# Shaping a minibinder against a Cyclobacteriaceae HTH protein

The target, an HTH domain-containing protein from Cyclobacteriaceae (possibly one domain of it): MKDYVLDMSLLKYIERLEQMDQLIRMKATGTSKEFADKLGISRSLMMQELHVLKELGAEIEYDKKRQTYFYKKRMKLFFGFLSKSDDTPKDF

The starting design, a 94-residue minibinder: PDLRRLIELVEEAIALLERVPSRQARSMVNYSKVIRAWLRLKVKRGLEVSPSSLEVMIARLSEGGDVVRRYSGSRELWEEYMRVYERIKEEIAR

Structure prediction before any mutation:
Amino acid sequence: MKDYVLDMSLLKYIERLEQMDQLIRMKATGTSKEFADKLGISRSLMMQELHVLKELGAEIEYDKKRQTYFYKKRMKLFFGFLSKSDDTPKDF
Amino acid sequence: PDLRRLIELVEEAIALLERVPSRQARSMVNYSKVIRAWLRLKVKRGLEVSPSSLEVMIARLSEGGDVVRRYSGSRELWEEYMRVYERIKEEIAR
Repeated sequence: MKDYVLDMSLLKYIERLEQMDQLIRMKATGTSKEFADKLGISRSLMMQELHVLKELGAEIEYDKKRQTYFYKKRMKLFFGFLSKSDDTPKDF
Repeated sequence: PDLRRLIELVEEAIALLERVPSRQARSMVNYSKVIRAWLRLKVKRGLEVSPSSLEVMIARLSEGGDVVRRYSGSRELWEEYMRVYERIKEEIAR
């Protein structure tokens, strides 16, 4: 079976990364195998996507005693909305 | 569309967005890096991309142009971004 379910659309790919972020923040991933199972993907793909999060600046480690991935610093994946007052436009 | 070419163009868009000092640009950089990762996965697996996913990509990268226009203070940077964006649309149309 091809991996079309895992990579079918860009929006579903983004949703999976957001799910990973939530589980890492909650310290609720489990082992790498359990994390992949929760996401419904292979362990190899999960590890590649973990690398994507690191490329975005996430500092992720594995806690063997708690059996979870976690952020070393309080962090959150952010694609959300920003209010207009956050920055002043610099129109030209 | 040539996905490897699209990856190169998205990388150019990311580099331009990273020069914009705003949280809006930071968010757009994150989206663009996820697009790049998704394209790299498609290339690695020998998979094709759906027209609907290409439409999402175009719409999101179009918003990057608005961010550069509003938050960079640089017509030159905005023109560079828009040239890259137009090349992305041209590649998708091939």

The target site combines helical residues, including L6, L10, Y13, I14, L17, L45, V52 and L56, with loop residues such as M8, S9, F78, F79, L82 and F92. The binder meets it mainly through helix 2, with further contacts from helices 3 and 4.

Every structure and binding outcome here is a computational prediction, not an assay result. Each variant makes replacements in the binder and is compared with the baseline, the best design so far.

## 1. What do W38Y and M57W do together?

The pair is predicted to diminish binding. In the baseline, W38 on helix 2 rests against target S9, L10 and Y13, while M57 on helix 3 grazes target L10. The variant has no reliable pose, so contacts cannot tell us whether the smaller ring or the bulky new tryptophan is responsible.

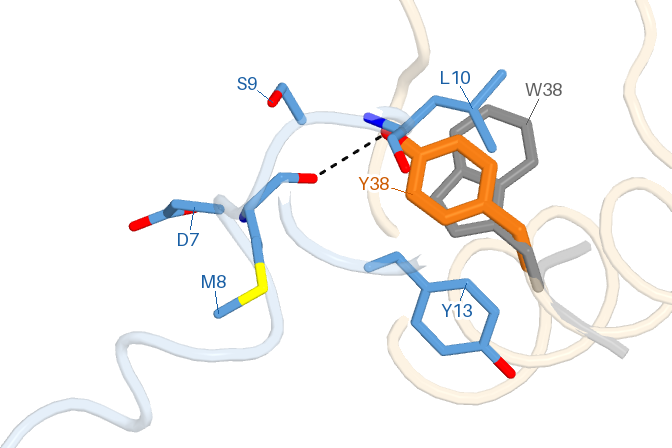
W38Y near target S9, L10 and Y13, with the old side chain gray, the new one orange and target residues blue. In every panel, a dashed line is a polar contact in that particular model; the text follows the consensus of the predictions, so the two can differ.

## 2. How does L41F fare?

L41F is predicted to be tolerated. On helix 2, leucine touches target L45, and the larger phenylalanine also reaches target L6. Meanwhile, binder Q24 and G73 lose contacts with target D87 and K90, respectively, perhaps offsetting the gain. The baseline keeps leucine.

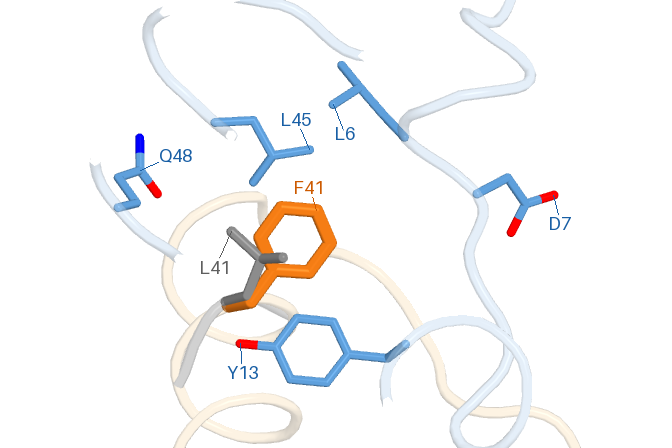
L41F with target L6, Y13 and L45.

## 3. What happens with W38M?

W38M is predicted to be severely damaging. Tryptophan's broad face covers target S9, L10 and Y13, whereas the methionine variant finds no dependable placement. A flexible hydrophobic chain may be a poor substitute for a flat ring here.

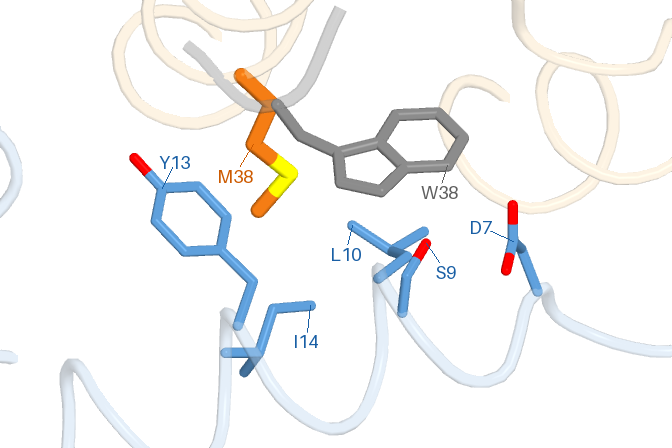
W38M with target S9, L10 and Y13.

## 4. What about W38F with R75K?

This combination is predicted to boost binding. F38 keeps tryptophan's partners and adds target M8, suggesting that a compact ring fits well. On helix 4, lysine lies against target F92 as arginine did, and binder G73 loses its backbone hydrogen bond to target K90. Neither replacement can take sole credit, and both enter the baseline.

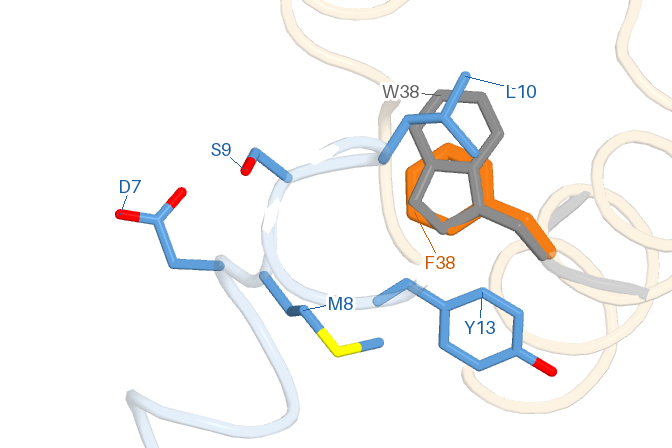
W38F with target M8, S9, L10 and Y13.

## 5. How does F38L compare?

F38L is computed to be strongly unfavorable. Phenylalanine nestles against target M8, S9, L10 and Y13, but with leucine the complex cannot be modelled reliably. Alongside the methionine result, this suggests that position 38 needs aromatic shape as well as hydrophobicity.

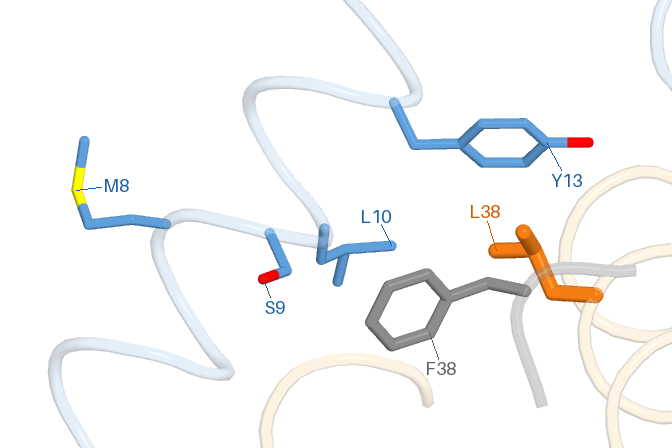
F38L with target M8, S9, L10 and Y13.

## 6. What does L47T change?

Predicted binding is essentially unchanged by L47T. Leucine, in the loop after helix 2, touches target L6, while the shorter, more polar threonine makes no consistent contact. That peripheral touch appears dispensable, though the baseline retains it.

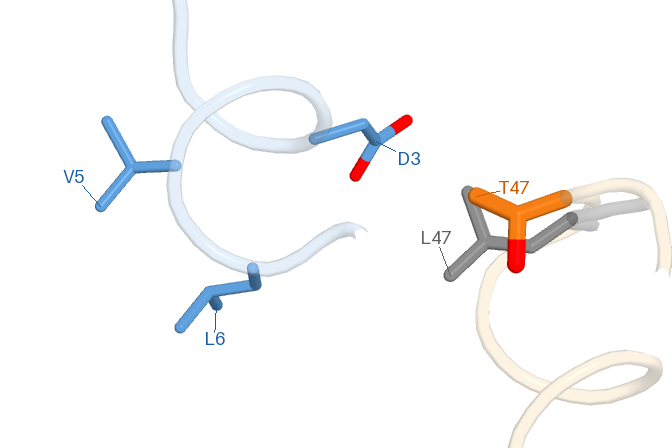
L47T with target D3, V5 and L6.

## 7. How do A37L and Y71F fare together?

They are predicted to diminish binding sharply. A37 on helix 2 sits against target Y13 and V52, and Y71 on helix 3 lies along target D87, T88 and P89. Leucine might crowd a space suited to alanine, but with no trustworthy pose, the loss of tyrosine's hydroxyl remains a possible cause too.

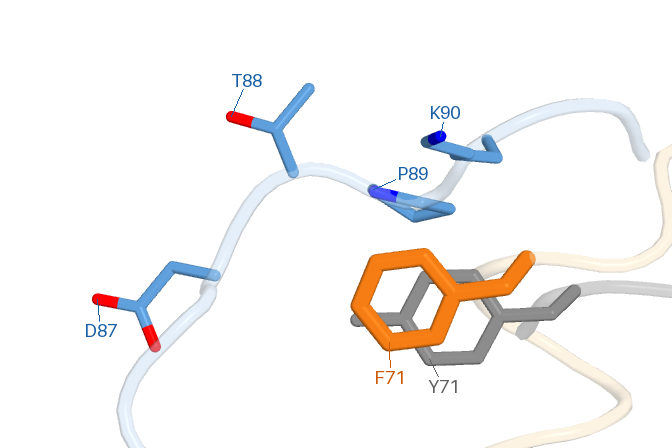
Y71F with target D87, T88, P89 and K90.

## 8. What comes of R23P and S74D?

The two are predicted to be tolerated. On helix 2, proline gives up arginine's salt bridge to target D86 and backbone hydrogen bond to target D87. Loop position 74 only brushes target F92 with either residue, and binder Y71 slips off target T88 and P89. These contacts seem to contribute little, and the baseline stays.

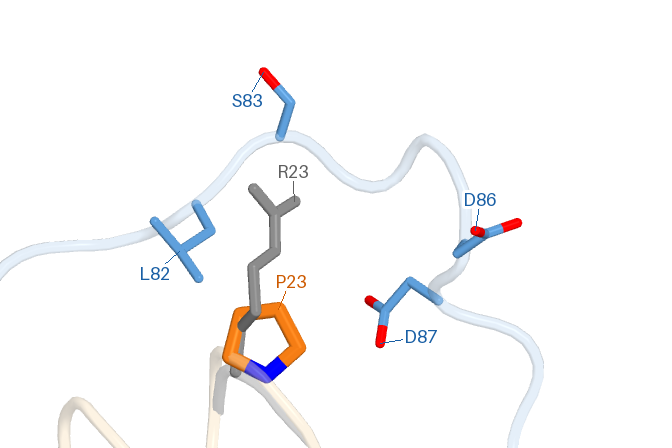
R23P with target L82, D86 and D87.

## 9. What is the effect of R45E with V56E?

Together they are predicted to be advantageous. On helix 2, R45 scarcely reaches target Q48, while E45 settles against target L6. On helix 3, E56 keeps valine's contacts with target L10 and L11, presumably through its carbon stem.

Farther away, binder S27 gains packing against target F79 and a hydrogen bond to the target's G80 backbone, and binder N30 bonds to the target's F78 backbone. The binder's R23 salt bridge and some Y71 contacts disappear. The benefit may reflect an overall change in seating, and both glutamates join the baseline.

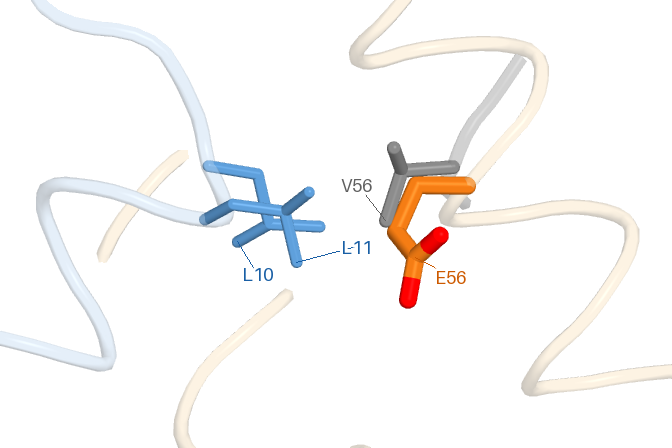
V56E with target L10 and L11.

## 10. Where do S27R and V68G lead?

This variant is computed to be neutral. On helix 2, arginine still touches target F78 and F79 but lacks serine's hydrogen bonds to the target's F79 and G80 backbone. On helix 3, V68 has no stable contact and glycine merely skims target F92. Binder N30 loses its hold, while binder residues 22 to 24 gain contacts with target D87, possibly compensating. Neither replacement is kept.

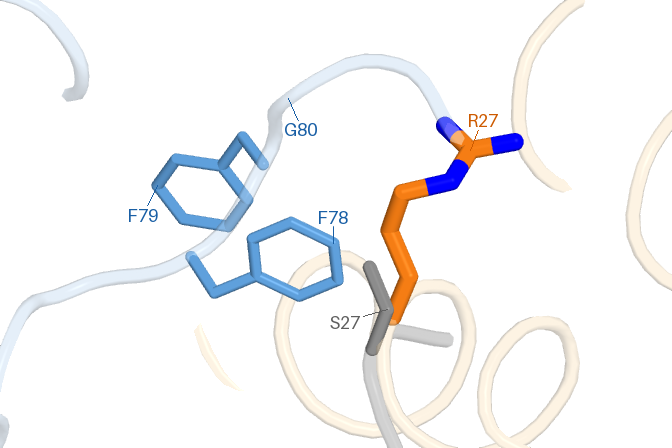
S27R with target F78, F79 and G80.

## 11. What does Y31M do?

Y31M is computed to be favorable and becomes part of the baseline. Both residues reach from helix 2 to target I14 and F79, so the contacts alone do not explain the gain. Flexible methionine may mold to these hydrophobic partners better than a rigid ring bearing a hydroxyl.

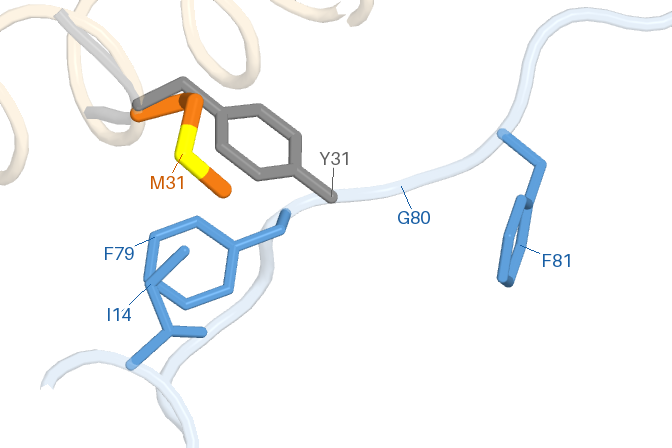
Y31M with target I14 and F79.

## 12. How do E45P and Y71H play out?

The pair is predicted to be damaging. P45 loses glutamate's contact with target L6, and H71 loses tyrosine's with target D87. Binder L41 newly touches target Y13 and binder K42 bonds to the target's V5 backbone, apparently without making up the difference. Proline may also disturb the end of helix 2, though the two effects cannot be separated.

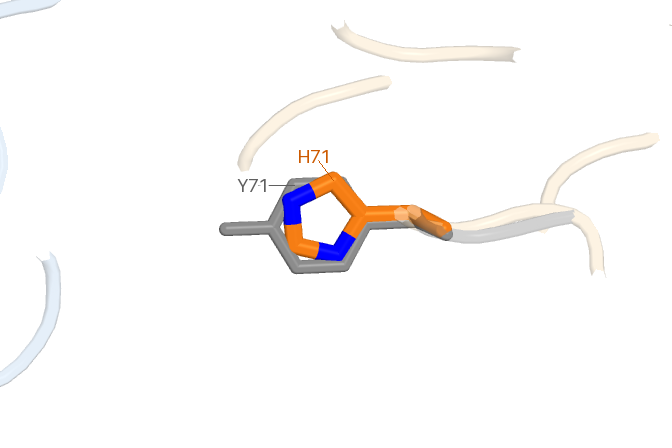
Y71H, with the old binder overlaid on the new pose and no target residue near enough to draw.

## 13. What about F38Y with E63S?

These replacements are predicted to be tolerated. Y38 preserves phenylalanine's packing and adds hydrogen bonds to the backbone of target M8 and L10. Position 63 on helix 3 has no lasting contact either way. Binder K42 gains a salt bridge to target D7, and binder M57 packs against target L10.

Extra contacts need not bring a net gain, perhaps because polar groups must shed water to form them. The baseline stays, but tyrosine's fit here casts some suspicion on M57W in the first variant.

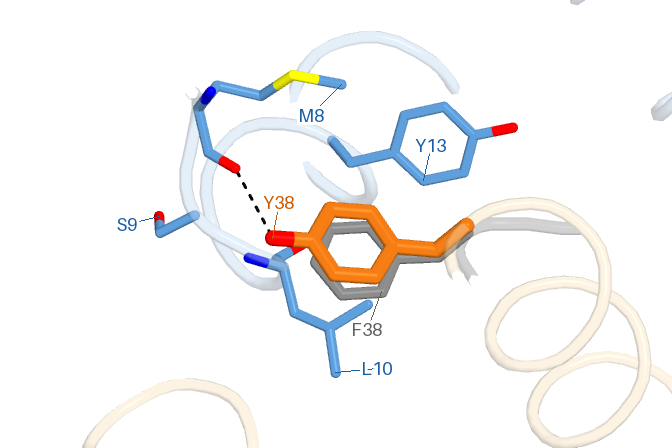
F38Y with target M8, S9, L10 and Y13.

## 14. What follows from N30F and K42Q?

Binding is predicted to diminish greatly with these helix 2 replacements. F30 touches target L56, L77 and F79 but sacrifices asparagine's hydrogen bond to the target's F78 backbone. Q42 hardly meets target M8, whereas lysine bonds to the backbone of target L6 and M8. Binder Q24, S27 and E45 also lose contacts.

Added hydrophobic packing seems not to cover these losses. Variant 10 loses the N30 bond without a net penalty, so that bond alone is an unlikely explanation.

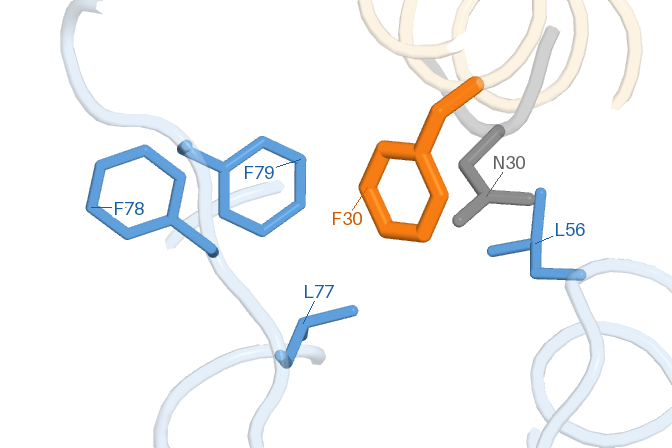
N30F with target L56, L77, F78 and F79.

## 15. How does V34W with E45L behave?

The combination is computed to be highly unfavorable. V34 fits among target Y13, L17 and F79 at the middle of helix 2, and E45 touches target L6. No convincing pose emerges for the variant. Tryptophan plausibly overfills valine's space, although a contribution from leucine cannot be excluded.

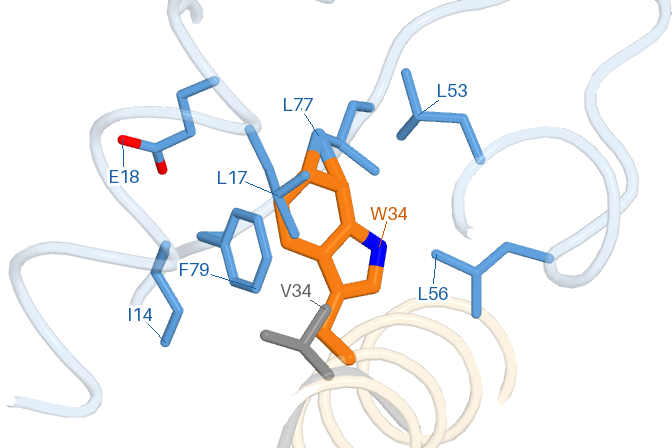
V34W with target I14, L17, L56 and F79.

## 16. What do S53L and E63Q bring?

They are predicted to be very damaging. On helix 3, serine hydrogen-bonds to the backbone of target L10, while leucine can only pack against that residue. Binder A37 loses touch with target Y13, and binder K42 loses its bond to target M8. Position 63 stays clear of the target, making S53L the likelier cause, though it is not tested alone.

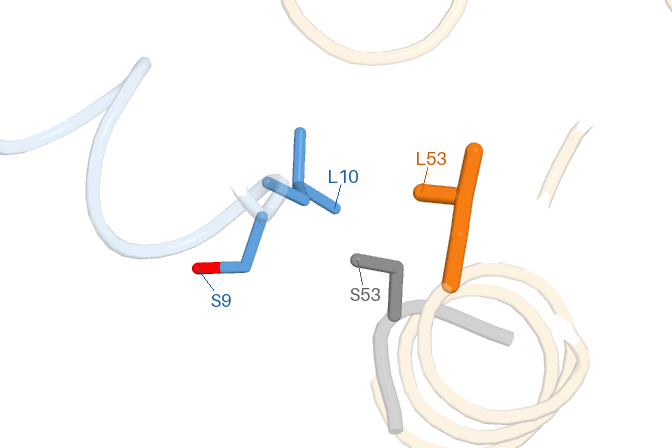
S53L with target S9 and L10.

## What does this target want from a binder?

The best design overall carries Y31M, W38F, R45E, V56E and R75K. It is predicted to bind far better than the starting design, with a confidently modelled interface.

Its sequence: PDLRRLIELVEEAIALLERVPSRQARSMVNMSKVIRAFLRLKVKEGLEVSPSSLEEMIARLSEGGDVVRRYSGSKELWEEYMRVYERIKEEIAR

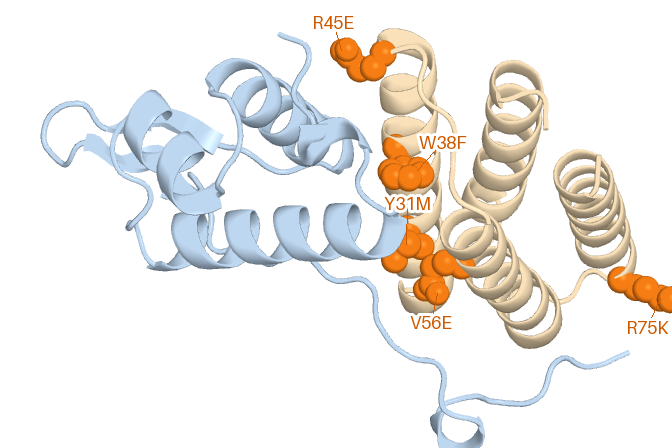
The final complex, with the target pale blue, the binder pale orange and side chains that differ from the start shown as orange spheres.

The predictions favor a hydrophobic face on binder helix 2. Position 38 wants an aromatic ring against target M8, S9, L10 and Y13, with phenylalanine or tyrosine both suitable. Position 31 prefers methionine to tyrosine beside target I14 and F79, and position 41 accepts leucine or phenylalanine. Compact V34 and A37 appear to suit the surface around target Y13.

Around that face, the favored design uses polar side chains to reach the target's backbone, notably binder K42 and S53, supported by S27 and N30. Glutamates at binder positions 45 and 56 are favored as a pair, while the contacts of binder R23 and L47 look optional.

The clearest thing to avoid is methionine or leucine at binder position 38. On the weaker evidence of paired replacements, the predictions also discourage bulk at 34, 37 and 53, and combining N30F with K42Q or E45P with Y71H.